# Side-chain replacements in a minibinder against RimM

The target is ribosome maturation factor RimM from Alphaproteobacteria.

Target sequence: MANKLITIAQIKGAHGVRGEARIRSYTADPVACFSYGPFLDEAGKPVLTPVKWRPVKDGFVVTFRENLQREAVAALRGTKLYAPREALPATDEDEFYITDLLGLDAVSPEGEHLGKIASVQNFGAGDLLEIDTSSGRIFVAFTRDAVPDISLNDRKVTVILPEDDGEDGAEEKG

Starting binder sequence: QEPLFQRVRRGFPRSPAVQRAAAAIGMAFRDGTSRAELVARPEFRRHYRRASPEEKRMVDRMLEILEKGIRQ

Here is the predicted structure of the unmutated complex.
Amino acid sequence: MANKLITIAQIKGAHGVRGEARIRSYTADPVACFSYGPFLDEAGKPVLTPVKWRPVKDGFVVTFRENLQREAVAALRGTKLYAPREALPATDEDEFYITDLLGLDAVSPEGEHLGKIASVQNFGAGDLLEIDTSSGRIFVAFTRDAVPDISLNDRKVTVILPEDDGEDGAEEKG
Amino acid sequence: QEPLFQRVRRGFPRSPAVQRAAAAIGMAFRDGTSRAELVARPEFRRHYRRASPEEKRMVDRMLEILEKGIRQ
Repeated sequence: MANKLITIAQIKGAHGVRGEARIRSYTADPVACFSYGPFLDEAGKPVLTPVKWRPVKDGFVVTFRENLQREAVAALRGTKLYAPREALPATDEDEFYITDLLGLDAVSPEGEHLGKIASVQNFGAGDLLEIDTSSGRIFVAFTRDAVPDISLNDRKVTVILPEDDGEDGAEEKG
Repeated sequence: QEPLFQRVRRGFPRSPAVQRAAAAIGMAFRDGTSRAELVARPEFRRHYRRASPEEKRMVDRMLEILEKGIRQ
């Protein structure tokens, strides 16, 4: 399975004449973008290794190990910089990146395959998982009782669908 | 803007009535069902009538969003 990549920064241009770059960080704590090892390109290849940085207005001025000339740094303006998904900070038990939920197998508590997670939507009353099933798309509330188990390692989400009203024969056909 | 950076939190339990309505409304968004058509369905009406006042308020808000989101 291919590793997922997450955009963590963008080169905004050259700074000075000594091969420094201005970088905008996309991480929640801006300095954290320097904590994930070398910056990767969109193909996952290591391309730039930050060794020093200082904050400036709207970002950082960064020195790279690769010792690029000013002109080479200037040519990189607009380049997005990536880290592996697994390098992101761990989330707690109930918080998930949307990218990690998409495509997971939805199963019943008994293990029956229901479908795959197609999207996460919110129509005004909390987040819903949209599940693409053989019978069409359905929505399930993203709550502990409707979605009691999420295993990213097994790529599975356990889903409990709402019961019909408990009345026997109350539900009519068509 | 990129959905890949967005996070969601698994929430506290919601009543089955609200969950059922949210699912029906999500389907209406997907297939273009109007609010008027959705609320005329006997199953939707039956469950709505059984809902508590609080549950009805939540469902009504979702129905308003559906109406605004698919009215042209």

All structures and effects on binding described here are computed predictions, not laboratory measurements.

## Q6F

Gln6, in the binder's N-terminal loop, rests against target Ile98 and shares a backbone hydrogen bond with it. Is the Q6F variant predicted to bind worse than its parent, the best design so far?

No, it is about equivalent, and the starting design remains the parent. Phe6 keeps these contacts and also reaches target Ala28. The backbone pairing, which either residue can supply, probably matters more here than the side chain.

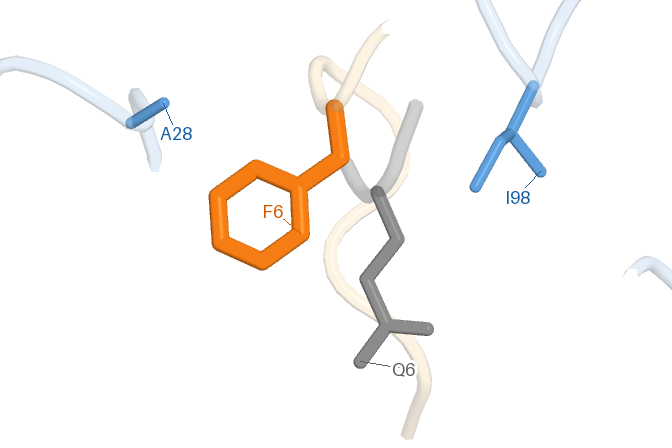
Q6F, with the old side chain in gray, the new one in orange, and target Ala28 and Ile98 in blue. The close-ups each come from a single predicted structure, whose polar contacts are dashed; some don't hold up in repeat predictions, and the text doesn't count them.

## R30F

Arg30, in the binder's first helix, lies against target Arg137. Is predicted binding impaired by R30F?

No, it is preserved, but without a gain the parent stays. Phe30 touches target Arg137 and Phe139. Trading a positive charge for a ring looks attractive beside another arginine, yet brings no clear benefit.

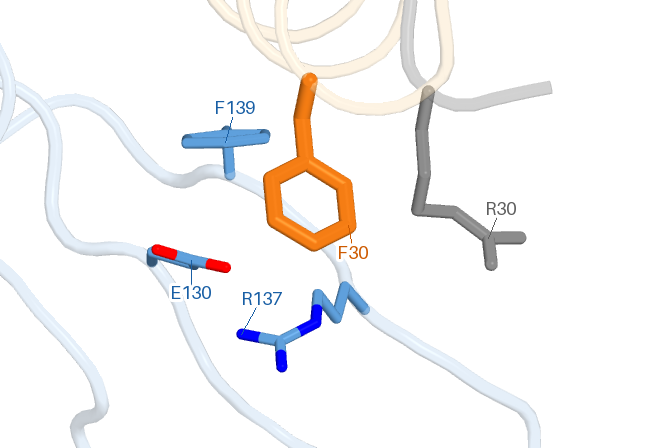
R30F beside target Glu130, Arg137 and Phe139.

## V8E

Binder loop residue Val8 pairs its backbone with target Phe96 and sits among Ile98, Asp127 and Phe142. Where does V8E belong: stronger binder, weaker binder or no change?

It is a weaker binder in the prediction and is dropped. The variant cannot be placed reliably on the target, so its contacts are unknown. A negative charge would plausibly be unwelcome between hydrophobic side chains and an aspartate.

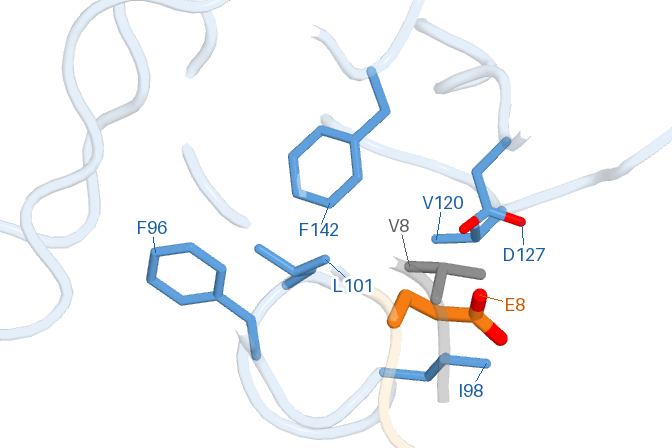
V8E among target Phe96, Ile98, Asp127 and Phe142.

## H47M

His47, in the binder's third helix, only grazes target Asp165. Is the H47M variant expected to bind worse than the parent?

No, the two are about level, and the parent is retained. Met47 finds no lasting partner, and binder Met27 loses its contact with target Arg137. The histidine seems to contribute little in this design.

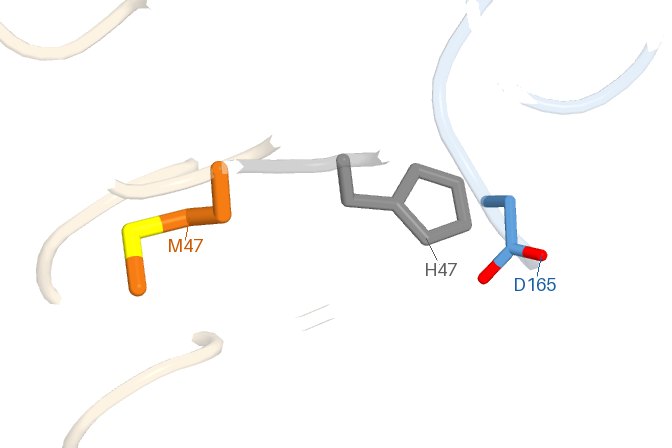
H47M near target Asp165.

## R30W

R30W puts the largest aromatic side chain in place of binder Arg30, the helical neighbor of target Arg137. Does this impair modelled binding?

No, binding is preserved, and the parent is unchanged. Like phenylalanine, Trp30 contacts target Arg137 and Phe139, while binder Leu4 slips away from target Thr99. With neither ring helping, position 30 appears tolerant but offers little reward for aromatic surface.

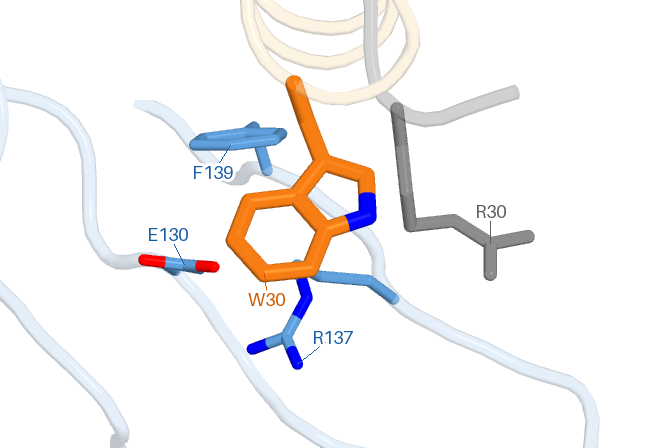
R30W beside target Glu130, Arg137 and Phe139.

## F5D+G26A

Phe5 in the binder's loop leans on target Ile6 and Thr7, while Gly26 in its first helix scarcely reaches target Phe123 and Phe139. Does F5D+G26A sort as stronger, weaker or unchanged?

It is predicted to be a far stronger binder and becomes the parent. Asp5 touches target Thr27 and Leu88 and hydrogen-bonds to Tyr36 and the backbone of Ala28. Binder Ala26 settles against both target phenylalanines. The loop also adjusts: binder Glu2 meets target Ile98 and binder Pro3 meets target Thr27 and Ala28, while contacts with target Glu93 and Asp94 are lost.

Aspartate may anchor the loop through polar bonds, and alanine may fill a small gap while favoring the helix. This variant alone cannot divide the credit.

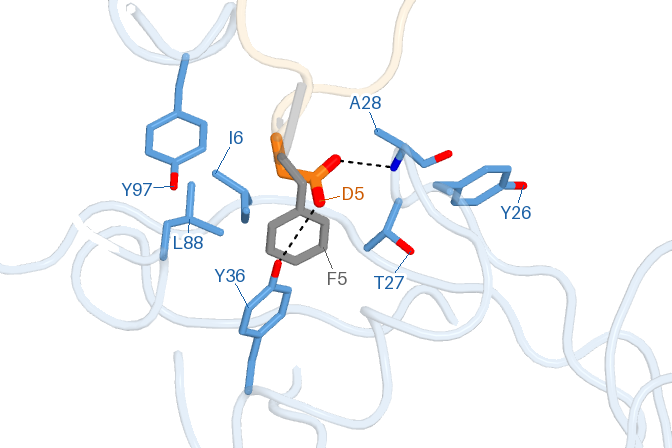
F5D, with the old binder laid onto the new pose, near target Thr27, Ala28, Tyr36 and Leu88.

## D5L

Binder Asp5 now hydrogen-bonds to target Ala28 and Tyr36 and touches Thr27 and Leu88. Is the D5L variant worse at binding than this parent?

Yes, it is predicted to be worse, so Asp5 stays. Leu5 contacts target Ile6, Ile8, Thr27 and Leu88, but the hydrogen bonds vanish, and binder Glu2 and Pro3 lose their hold. Leucine is roughly the shape of aspartate, which suggests that polarity is what positions this end of the loop.

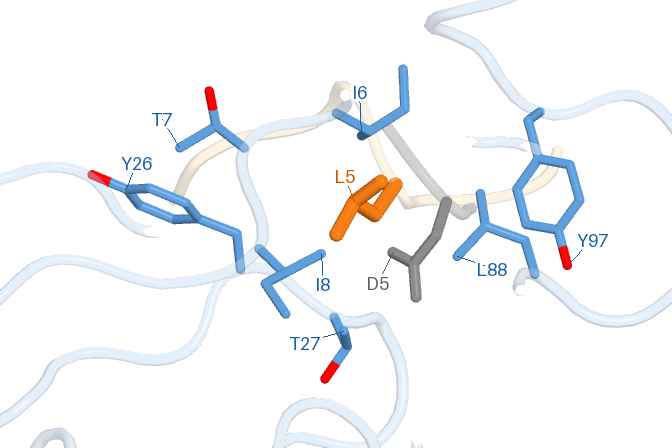
D5L among target Ile6, Ile8, Thr27 and Leu88.

## Q72S

Gln72, the binder's C-terminal residue, has no persistent contact with the target. Is computed binding impaired by Q72S?

No, it is preserved, and the parent keeps Gln72. Serine is equally unengaged, which probably explains the tolerance. Binder His47 and Arg50 lose their polar links to target Asp165 without evident cost.

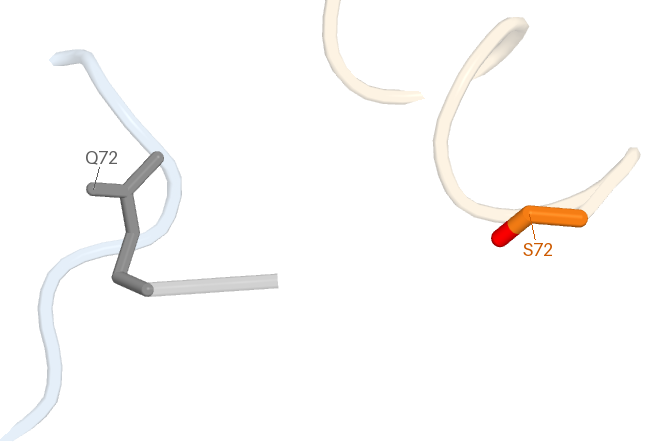
Q72S, with the old binder laid onto the new pose and no target residue near enough to draw.

## D5S+R9N

In the binder's loop, Asp5 hydrogen-bonds to target Ala28 and Tyr36, while Arg9 forms a salt bridge with target Asp92 and touches Glu95. Is D5S+R9N a stronger binder, a weaker one or no different?

It is far weaker by prediction and is set aside. Ser5 merely brushes target Tyr26 and Tyr97, and Asn9 keeps the contact with target Glu95 but has no salt bridge. Binder Glu2 and Pro3 again lose their contacts. Serine may be too short to stand in for aspartate, and asparagine lacks the charge that complements an acidic target loop. Either loss, or both, could be responsible.

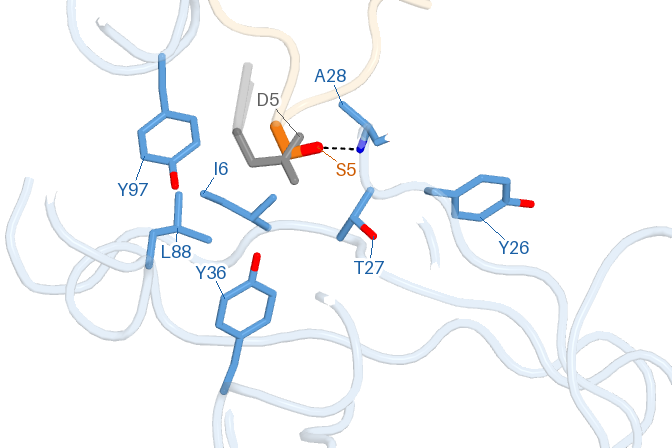
D5S near target Tyr26, Ala28, Tyr36 and Tyr97.

## L4I

Binder loop residue Leu4 touches target Ile6 and Thr99 and pairs its backbone with Thr99. Is the L4I variant modelled as a worse binder than the parent?

No, it is equivalent, and Leu4 is kept. Ile4 lies against target Ile6, Ile8 and Tyr26, switching its backbone bond to Tyr26. Binder Asp5 gains target Tyr97 but loses Leu88 and its bond to Tyr36. This stretch may have more than one workable arrangement, and the Tyr36 bond looks dispensable.

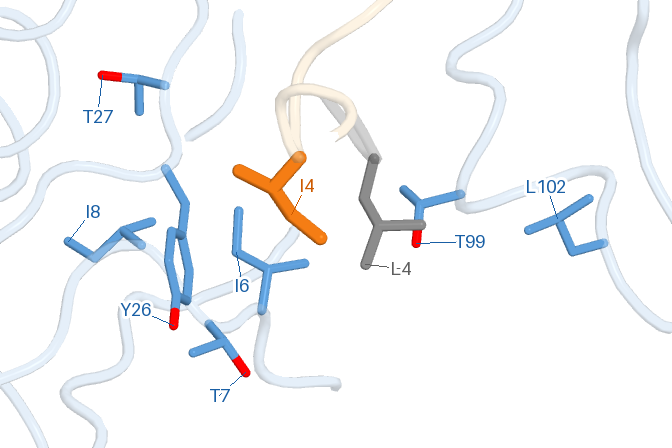
L4I among target Ile6, Ile8, Tyr26 and Thr99.

## A26V

Ala26, in the binder's first helix, fits against target Phe123 and Phe139. Is binding impaired by A26V?

Yes, predicted binding is severely impaired, and alanine stays. Val26 touches both rings and adds target Leu128, but neighboring binder Met27 loses target Arg137, and the binder's loop contacts shift. Valine's branched side chain is probably too bulky for the helix to sit as before, and it favors helices less than alanine. Touching more of the target need not mean fitting better.

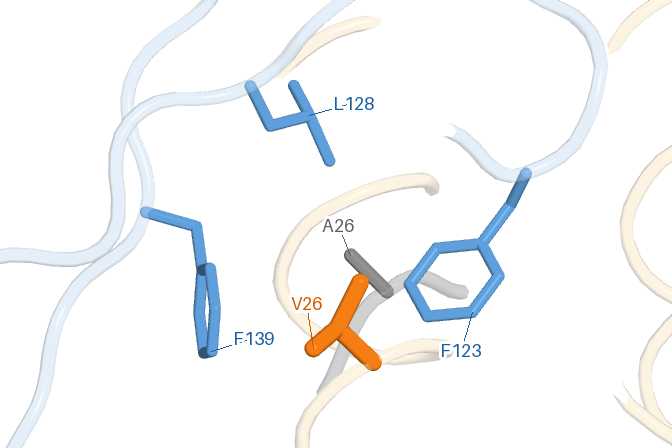
A26V against target Phe123, Leu128 and Phe139.

## G11P

Gly11, in the binder's loop, makes backbone hydrogen bonds with target Phe142 and Arg144. Which bin does G11P fall into: stronger, weaker or unchanged?

It is a much weaker binder in the model and is not kept. Pro11 touches target Thr143 and retains the bond to Arg144, but loses the one to Phe142. Links from the binder's helices to target Asp145 and Asp165 also disappear. Proline has no amide hydrogen to donate and restricts backbone shape, both likely drawbacks where main chains meet closely.

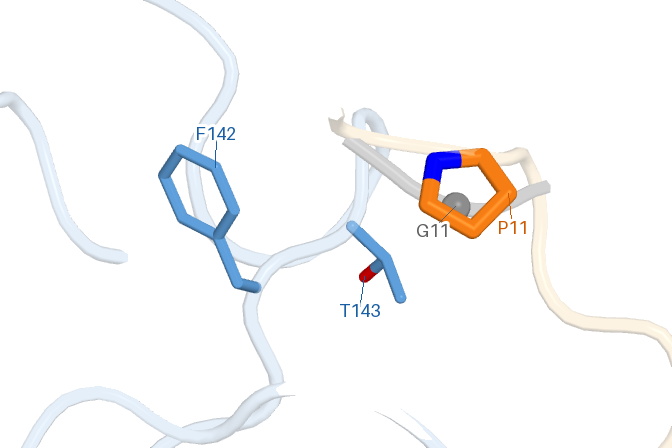
G11P beside target Phe142 and Thr143.

## I65N

Ile65, in the binder's fourth helix, rests on target Phe123 and Gly124. Is the I65N variant worse at binding than the parent?

No, it is predicted to be better, and it becomes the parent. Asn65 hydrogen-bonds to the backbone of target Phe123. Binder Arg14 gains contacts with target Gly126 and Asp127, and binder Ala22 with target Leu128, though contacts with target Asp145 and Phe139 are given up. An available backbone group on this target loop may be better served by an amide than by a hydrocarbon.

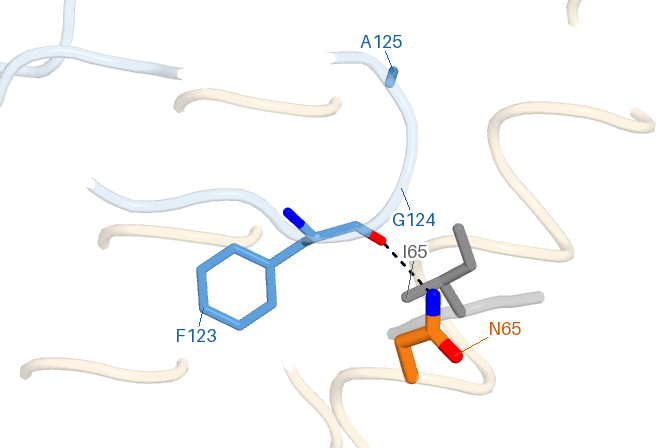
I65N beside target Phe123, Gly124 and Ala125.

## P13N

Binder loop residue Pro13 lies against target Asp145. Does P13N impair the expected binding?

No, it is preserved, and the parent stands. Asn13 hydrogen-bonds to target Thr143 and Asp145. Meanwhile, binder Gly11 loses its backbone bond to target Arg144, and binder Gln19 leaves target Ala141. The gains and losses may simply cancel.

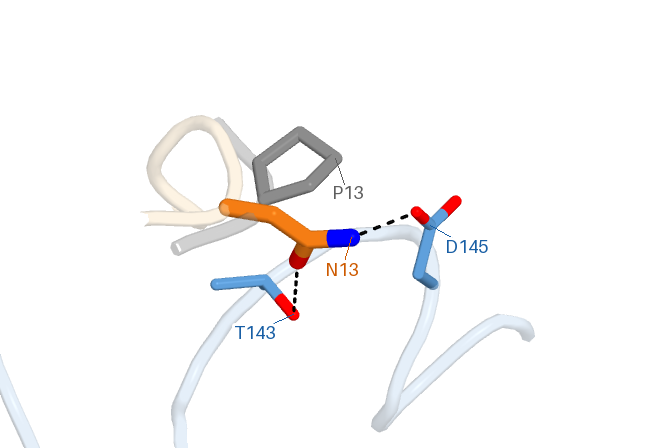
P13N near target Thr143 and Asp145.

## R71V

Arg71, in the binder's tail, hydrogen-bonds to target Gln121 and touches Phe123. Does R71V count as a stronger binder, a weaker binder or no change?

It is computed to be stronger and becomes the parent. Val71 keeps only the contact with target Phe123. Farther away, binder Arg20 engages target Pro162 and Glu163, and binder Arg30 regains target Phe139, while binder Arg14 loses target Gly126 and Asp127. A compact hydrophobic side chain may suit the ring, but the local contacts do not clearly explain the gain.

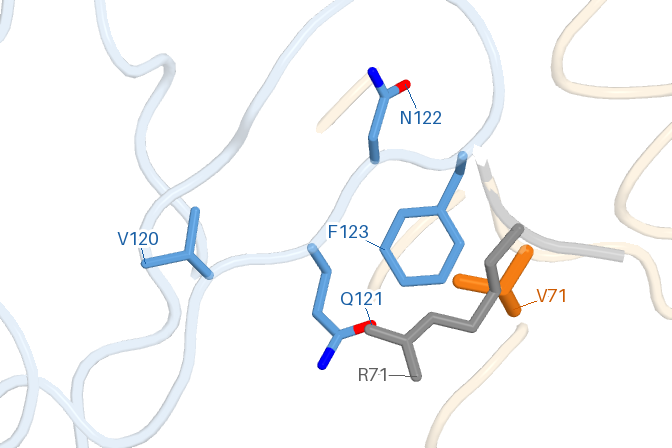
R71V near target Gln121, Asn122 and Phe123.

## E2R+F12P+V71R

These replacements all fall in binder loops. Glu2 has no stable partner in this parent, Phe12 skims target Thr143, and Val71 touches target Phe123. Is binding impaired by E2R+F12P+V71R?

Not at all: predicted binding is enhanced, and all three replacements pass into the new parent. Arg2 lies on target Ile98, hydrogen-bonds to the backbone of Val120 and forms a salt bridge with Asp127. Pro12 still only skims target Thr143, and the restored Arg71 touches target Phe123. The new charge pair is a tempting explanation, but proline could also help by stiffening the loop. No replacement is isolated here, so the result does not show that arginine beats valine at position 71.

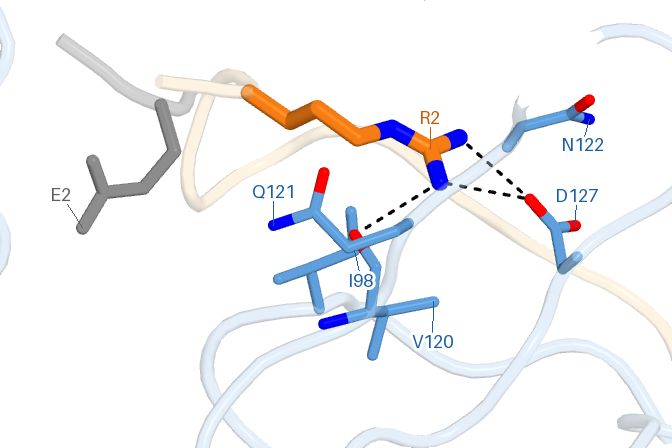
E2R among target Ile98, Val120 and Asp127.

## D5F

In this parent, binder Asp5 touches target Thr27, Leu88 and Tyr97 and hydrogen-bonds to the backbone of Ala28. Is the D5F variant, which restores the starting residue, worse at binding?

Yes, it is worse in the prediction, and Asp5 remains. Phe5 spreads over target Ile6, Thr7, Ile8, Thr27 and Leu88, but cannot make the hydrogen bond. Binder Pro3 loses target Thr27 and Ala28, and binder Leu4 loses target Ile6. With Ala26 held constant, this supports a contribution from aspartate itself, probably through anchoring the loop.

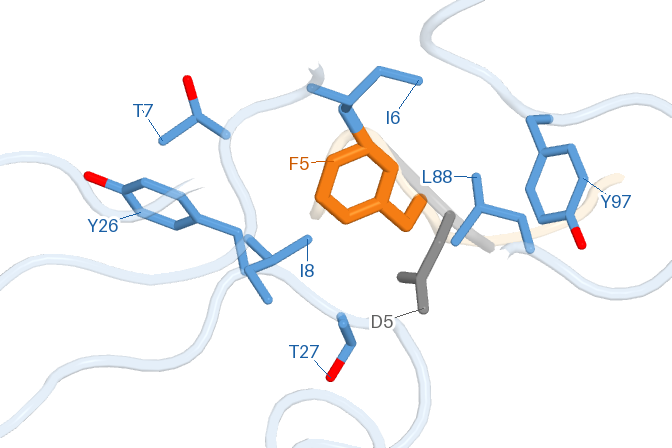
D5F among target Ile6, Thr7, Ile8, Thr27 and Leu88.

## What the predictions favor against RimM

The best design of the series carries E2R+F5D+F12P+G26A+I65N. It is predicted to bind far better than the starting design, and its interface is modelled with confidence.

Final binder sequence: QRPLDQRVRRGPPRSPAVQRAAAAIAMAFRDGTSRAELVARPEFRRHYRRASPEEKRMVDRMLENLEKGIRQ

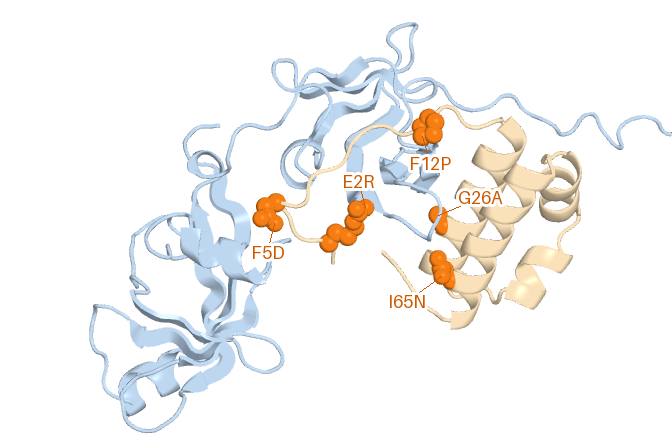
The final complex, with the target in pale blue, the binder in pale orange and side chains that differ from the start as orange spheres.

The predictions favor an extended N-terminal loop that pairs with the target's backbone, joining binder Leu4, Gln6, Val8 and Gly11 to target Thr99, Ile98, Phe96 and Phe142, respectively. Along this binder loop, they prefer aspartate at position 5 to accept a hydrogen bond, a compact hydrophobic residue at 8 and glycine at 11. Binder Arg2 and Arg9 complement target Asp127 and Asp92, although neither is tested alone.

On the binder's helices, they favor a small alanine at position 26, facing target Phe123 and Phe139, and asparagine at 65 to bond with the target's backbone. Binder positions 4, 6, 13, 30, 47 and 72 tolerate the replacements tried, with no clear gain.

The predictions argue against large hydrophobic residues at binder position 5, a negative charge at 8, proline at 11 and branched bulk at 26. They also disfavor removing the charges at 5 and 9 together.